Side-chain replacements in a nanobody against ribosomal RNA large subunit methyltransferase H

The target was ribosomal RNA large subunit methyltransferase H from a Clostridiales bacterium.

Target sequence: MSINIVCVGNLKEKFWKDAINEYSKRISAFAKISIFEVKESIYGMSDQEILKAKKEEALRLEKFKSQFNVALEIKGEEFTSEEFADKINSLMTRGTSSVSFFVGGSFGLDKVFSDSLNLKLSFSNFTFPHQLMRVILIEQIYRAFTIINGKTYHK

Starting nanobody, numbered sequentially along the chain: EVQLVESGGGLVQPGGSLRLSCAASGFTDGPPIMAWFRQAPGKEREFVAESLSEYLNIYGASVVGRFTMSRDDSKNTVYLQMNSLRAEDTAVYYCAALSSSSETSEFDYWGQGTLVTVSS

Predicted starting complex, target first:
């Protein structure tokens, strides 16, 4: 199974890169993971400027859609780690060979874009920095594989 | 002293291939994070690819499916395999490095660049 993590913007701190690298190493035993970055659009803080930025970012994200596409959003569906693992396992057993996870920039994903995807996933009603969201996502993907394969990581 | 030495640039026809190399030396803190950037005439520098380790590469949207980054840690060398080249890939390609001891994500070291020209 190939897992794509598609992100708006780059990682601003080395400790984010270090964390993502560590979980990528652990996941490599179970799946192929790839990370893609698209350019963030930066205008101003008006509603119109934010919408313009999000729409431009969404256009850059479109080419990364794969067989099953997941939006990370606060208003998405919340899963336990076990439910997330069951979802990943179900996709694999049904013959899904590629999954794409989409992480928006500072203002989140464009609504039209996220509505076009197969699943909207939420980790919490908390607001997180989008770079921390990448780390949480990759850690939860690793945790899902440990549950699926019966490893002693998830308690 | 840290040095980054790029090679492999040249003239190629559309649809062709080139392989760029970047040899890194002088790092004492362990293997650096290595990256490729490019700058076309009159344009801002564009991210192409980054190798965080042997386990993870990150790619810019414009090169997905056509460019592949790889590394040889025994030689502290990274490669950029460029396939299906197009006119818009014409640029000076720069190797960049981020020391393993760095606390920022801004690349500390840059090579001189190698010119890639895609023209019929």
């Amino acid at each position: 199974m190939s897992i794509n993590i598609v992100c708006v913007g780059n990682l601003k701190e080395k400790f984010w890169k270090d964390a993502i690298n560590e979980y990528s190493k652990r996941i490599s035993a179970f799946a192929k993971i790839s990370i893609f970055e698209v350019k963030e659009s930066i205008y101003g803080m008006s509603d119109q400027e934010i919408l313009k930025a999000k729409k431009e970012e969404a256009l850059r994200l479109e080419k990364f859609k794969s067989q099953f596409n997941v939006a990370l959003e606060i208003k998405g569906e919340e899963f336990t780690s076990e439910e997330f693992a069951d979802k990943i396992n179900s996709l694999m057993t049904r013959g899904t060979s590629s999954v794409s996870f989409f992480v928006g920039g500072s203002f989140g994903l464009d609504k039209v874009f996220s509505d076009s995807l197969n699943l909207k996933l939420s980790f919490s009603n908390f607001t997180f920095p989008h770079q921390l969201m990448r780390v949480i996502l990759i850690e939860q993907i690793y945790r899902a594989f440990t549950i699926i394969n019966g490893k002693t990581y998830h308690k | 002293e840290v040095q980054l030495v790029e090679s492999g640039g040249g003239l190629v026809q559309p649809g062709g291939s080139l392989r760029l190399s970047c040899a890194a030396s002088g790092f004492t803190d362990g293997p650096p994070i290595m990256a490729w950037f490019r700058q076309a005439p009159g344009k801002e520098r564009e991210f192409v690819a980054e190798s965080l380790s042997e386990y993870l590469n990150i790619y810019g949207a414009s090169v997905v499916g056509r460019f592949t980054m790889s590394r040889d840690d025994s030689k502290n060398t990274v490669y950029l395999q460029m396939n299906s080249l197009r006119a818009e890939d014409t640029a000076v390609y720069y190797c960049a490095a981020l020391s393993s001891s760095s606390e920022t994500s801004e690349f500390d070291y840059w090579g001189q660049g190698t010119l890639v020209t895609v023209s019929s």

Every structure and binding effect described here was predicted by computation, not measured.

The first variant changed the nanobody's serine 105 to lysine, in CDR3, and predicted affinity decreased. Serine had hydrogen-bonded to the backbone of target Lys12 and packed against Lys12 and Glu13. The variant could not be placed reliably, though a long, positive side chain may be unwelcome beside this lysine-rich stretch. The starting design remained the current lead.

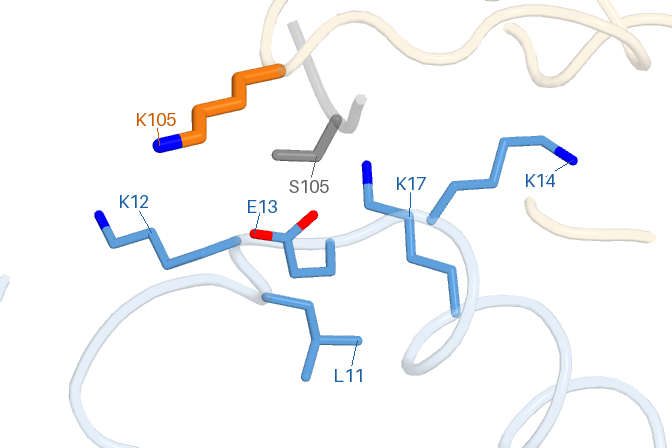
Serine 105 (gray) to lysine (orange), laid onto the earlier design's pose, with target residues Leu11 to Lys14 and Lys17 in blue. Only one of the repeated predictions is pictured each time, with dashes for its possible hydrogen bonds; the text follows the consensus of the predictions, so the two can differ.

Changing serine 105 to asparagine left predicted affinity about the same. Asparagine hydrogen-bonded to the target's Leu11 backbone and Lys17, and lay against Lys12, Glu13 and Lys14. This wider reach brought no evident benefit, so serine stayed.

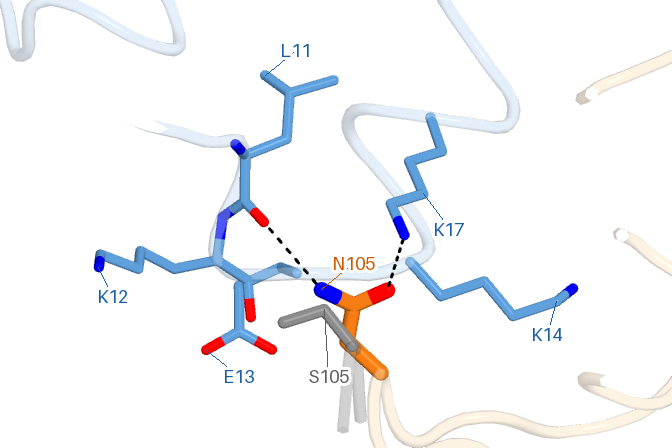
Serine 105 to asparagine, with target Leu11 to Lys14 and Lys17.

In CDR2, leucine 56 to methionine increased predicted affinity. Methionine kept leucine's contacts with target Ser24 and Ile35 and also reached the target's Ile33. Nearby, nanobody Leu52 now met target Ile20, and nanobody Tyr55 met Ser24. A flexible, unbranched chain probably let the loop settle more closely. This variant became the current lead.

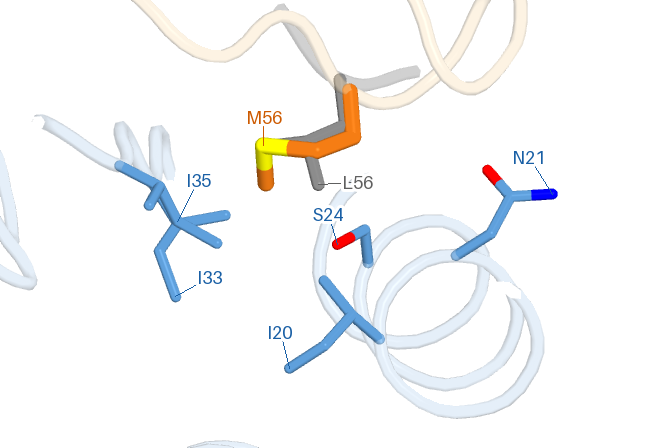
Leucine 56 to methionine, with target Ile20, Ser24, Ile33 and Ile35.

Serine 53 to glycine, also in CDR2, made little difference to predicted affinity. Serine's hydrogen bond to target Asn21 disappeared, but the backbone of nanobody Tyr55 and Met56 bonded to Asn21 instead, perhaps compensating. Nanobody Tyr59 lost its backbone bond to target Ile35 and its contact with Phe36. Serine was retained.

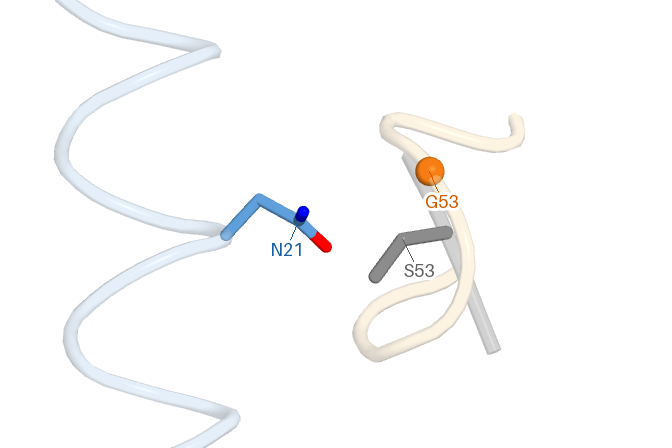
Serine 53 to glycine, with target Asn21.

With methionine 56 to threonine, predicted affinity increased. Threonine gave up the target's Ile33 and Ile35, stayed against Ser24 and formed a hydrogen bond to Asn21, while nanobody Tyr55 lost contact with Ser24. A short hydroxyl-bearing side chain apparently suited this polar patch of helix better than a hydrophobic one. Thr56 was carried forward in the current lead.

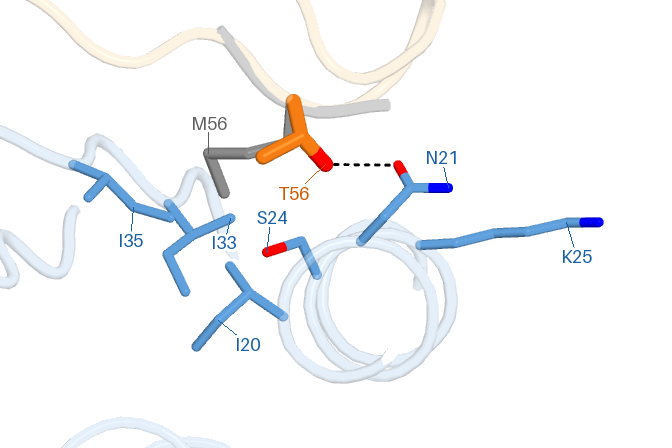
Methionine 56 to threonine, with target Asn21, Ser24, Ile33 and Ile35.

Isoleucine 58 to serine, further along CDR2, decreased predicted affinity sharply. Isoleucine had rested on Ile35 and Glu37 in a target strand, and the variant yielded no dependable pose. Serine was probably too small and polar to cover that surface, which adjoins the backbone pairing between the two proteins.

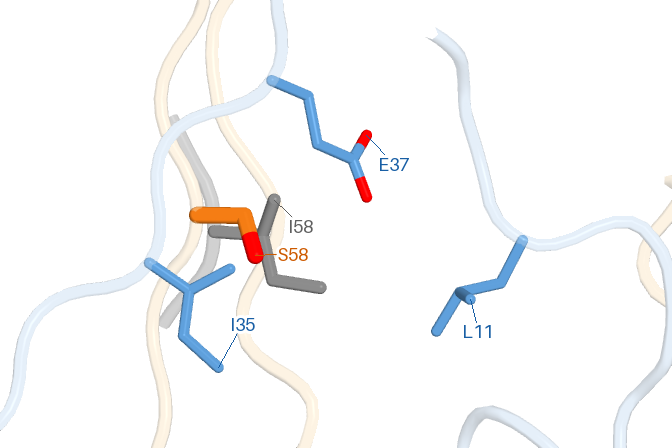
Isoleucine 58 to serine, with target Leu11, Ile35 and Glu37.

Serine 105 to tyrosine caused a large decrease in predicted affinity. The model could not settle on a placement, so nothing could be said about what replaced serine's contacts with target Lys12 and Glu13. Together with the lysine and asparagine results, this suggested room for only a compact side chain beside that loop.

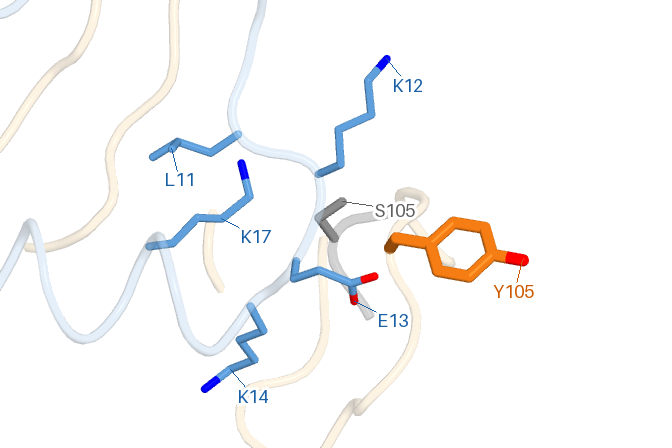
Serine 105 to tyrosine, with target Leu11 to Lys14 and Lys17.

Replacing asparagine 57 with tyrosine in CDR2 increased predicted affinity. Both residues only grazed target Ile35, so direct contact did not explain the gain. The neighboring Thr56, however, acquired a hydrogen bond to target Ser24, and tyrosine may have acted by adjusting the loop. The current lead now carried Thr56 and Tyr57.

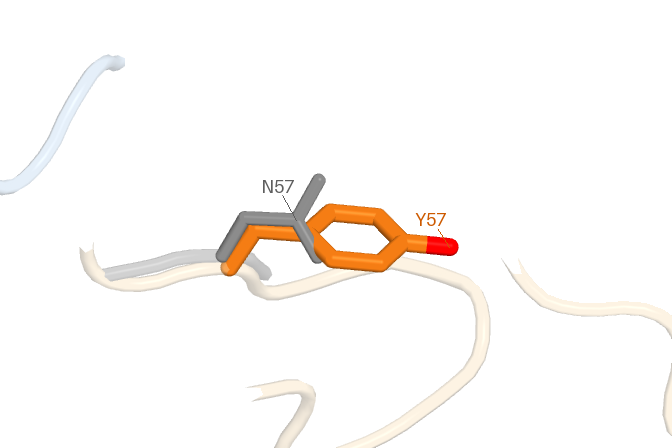
Asparagine 57 to tyrosine, with no target residue close enough to draw.

Threonine 104 to glutamate, in CDR3, left predicted affinity essentially unchanged. Either side chain merely brushed target Lys14, and the added negative charge formed no salt bridge. The replacement was not kept.

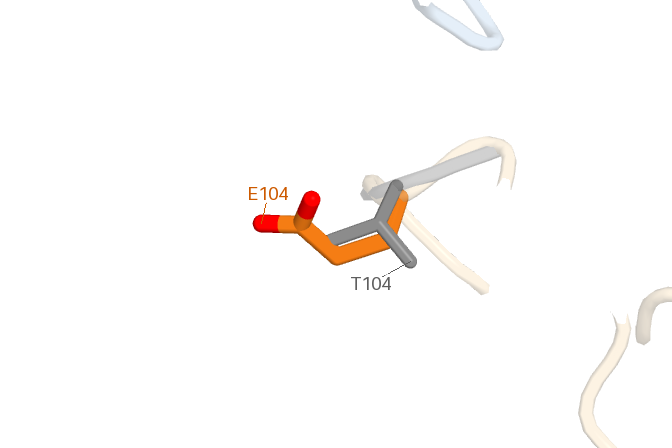
Threonine 104 to glutamate, with no target residue near enough to show.

Predicted affinity decreased steeply with leucine 52 to glycine. This CDR2 leucine had lain across Lys17, Ile20 and Asn21 on the target helix, whereas glycine scarcely reached Asn21. Nanobody Ser53 and Thr56 both lost hydrogen bonds to Asn21, and the nanobody's own Ile33 came away from target Lys14. Leucine thus seemed both to fill space and to hold its neighbors in position.

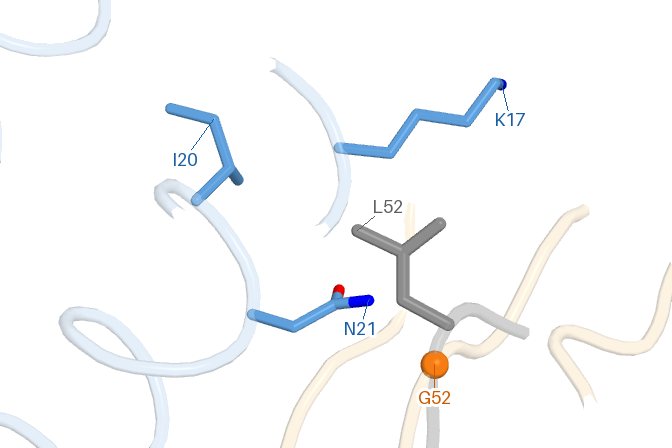
Leucine 52 to glycine, with target Lys17, Ile20 and Asn21.

Serine 102 to leucine, in CDR3, decreased predicted affinity. Serine had been in only marginal contact with target Lys14, and leucine found no lasting partner. The backbone bond from nanobody Ser100 to Lys14 was lost, as was the bond from Thr56 to Ser24, suggesting an indirect cost through loop shape or seating.

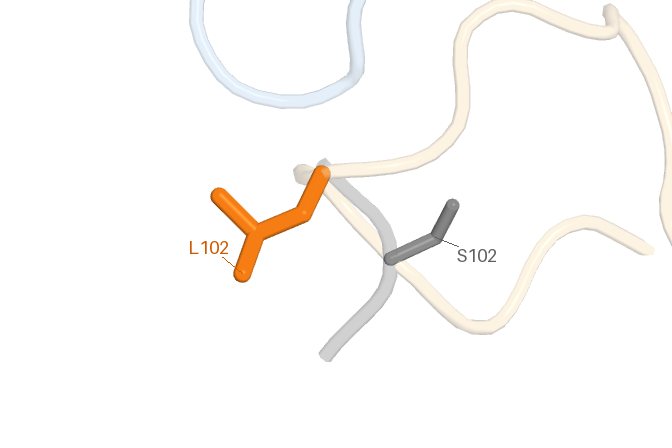
Serine 102 to leucine, with the old binder laid onto the new pose and no target residue close enough to draw.

Serine 53 to threonine decreased predicted affinity by a wide margin. Threonine preserved the hydrogen bond to target Asn21 and added packing against it, but nanobody Thr56 lost its bond to Ser24. Since glycine had been tolerated here, the extra methyl group probably crowded a tight spot.

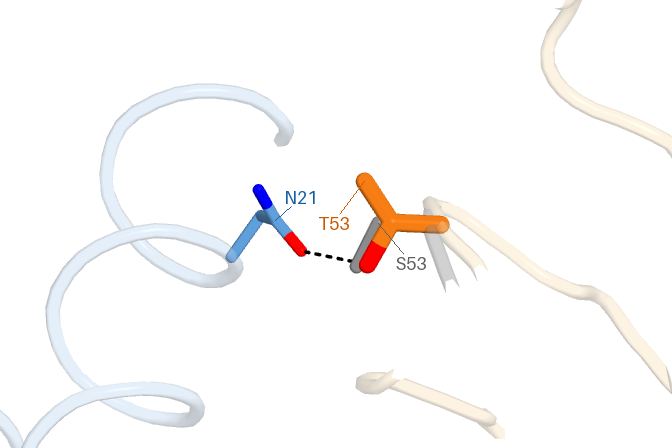
Serine 53 to threonine, with target Asn21.

When threonine 56 was changed to leucine, the starting residue, predicted affinity decreased greatly. Leucine packed against target Ile20, Ser24 and Ile35 but could not make threonine's hydrogen bonds to Ser24 and to Asn21, including its backbone. Nanobody Leu52 also lost contact with Ile20. Hydrophobic packing appeared a poor exchange for those polar bonds.

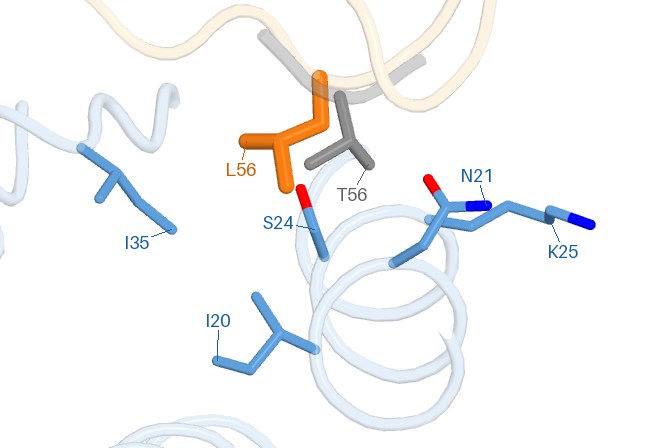
Threonine 56 to leucine, with target Ile20, Asn21, Ser24 and Ile35.

Leucine 52 to tryptophan brought a large decrease in predicted affinity. The ring kept leucine's contacts with target Lys17, Ile20 and Asn21 and extended to Leu11. Yet nanobody Thr56 lost its bond to Ser24, and framework residue Ala61 lost its backbone pairing with target Glu37. The bulk may have propped the interface apart. With glycine also unfavorable, this site seemed to need a medium-sized side chain.

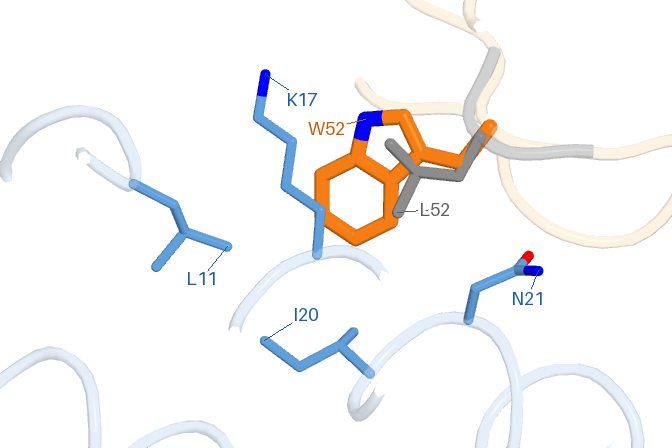
Leucine 52 to tryptophan, with target Leu11, Lys17, Ile20 and Asn21.

Serine 99 to asparagine, in CDR3, had no clear effect on predicted affinity. Both residues sat at the fringe of target Lys14, and serine was kept.

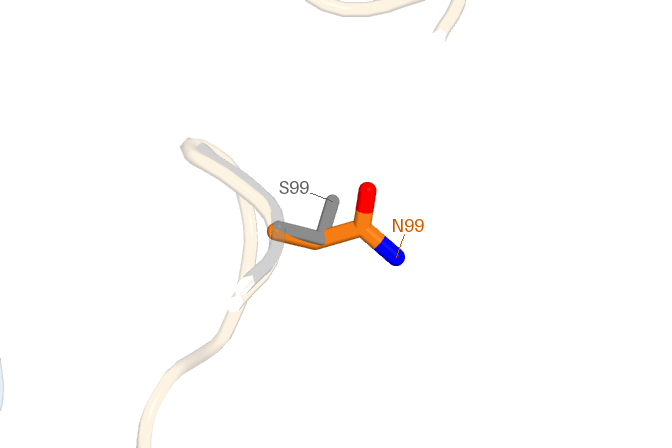
Serine 99 to asparagine, with no target residue near enough to show.

The best design overall therefore combined leucine 56 to threonine, reached through methionine, with asparagine 57 to tyrosine. Its predicted affinity was far higher than at the start, although the modelled interface was only moderately confident.

Final nanobody: EVQLVESGGGLVQPGGSLRLSCAASGFTDGPPIMAWFRQAPGKEREFVAESLSEYTYIYGASVVGRFTMSRDDSKNTVYLQMNSLRAEDTAVYYCAALSSSSETSEFDYWGQGTLVTVSS

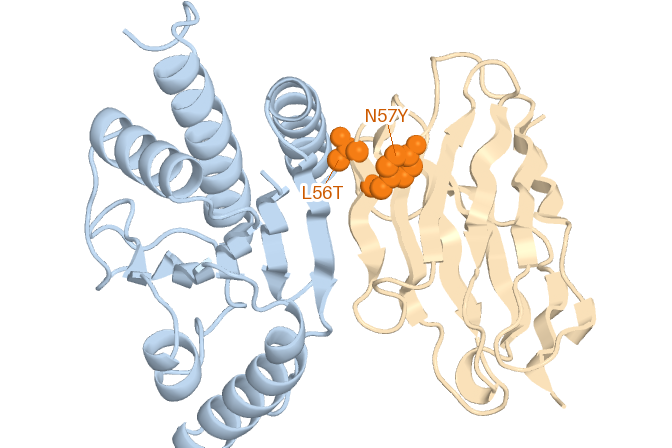
The final complex, with the target pale blue, the binder pale orange and the side chains that differ from the start as orange spheres.

The predictions favored an interface carried mainly by CDR2. Against the target helix, that meant a medium-sized hydrophobic residue at nanobody position 52, serine or glycine at 53, and threonine at 56 to bond with Asn21 and Ser24. Tyrosine was preferred at 57, and isoleucine at 58 over the target strand. Several supporting contacts were never varied: nanobody Glu50 formed a salt bridge with Lys17, Tyr59 and Ala61 paired with the strand's backbone, and Val64 packed against Phe36 and Phe64. In CDR3, position 105 suited a small polar residue, while the replacements at 99 and 104 mattered little. The changes to avoid were stripping hydrophobic bulk from 52 or 58, oversizing 52, 53 or 105, and placing leucine at 56 or 102.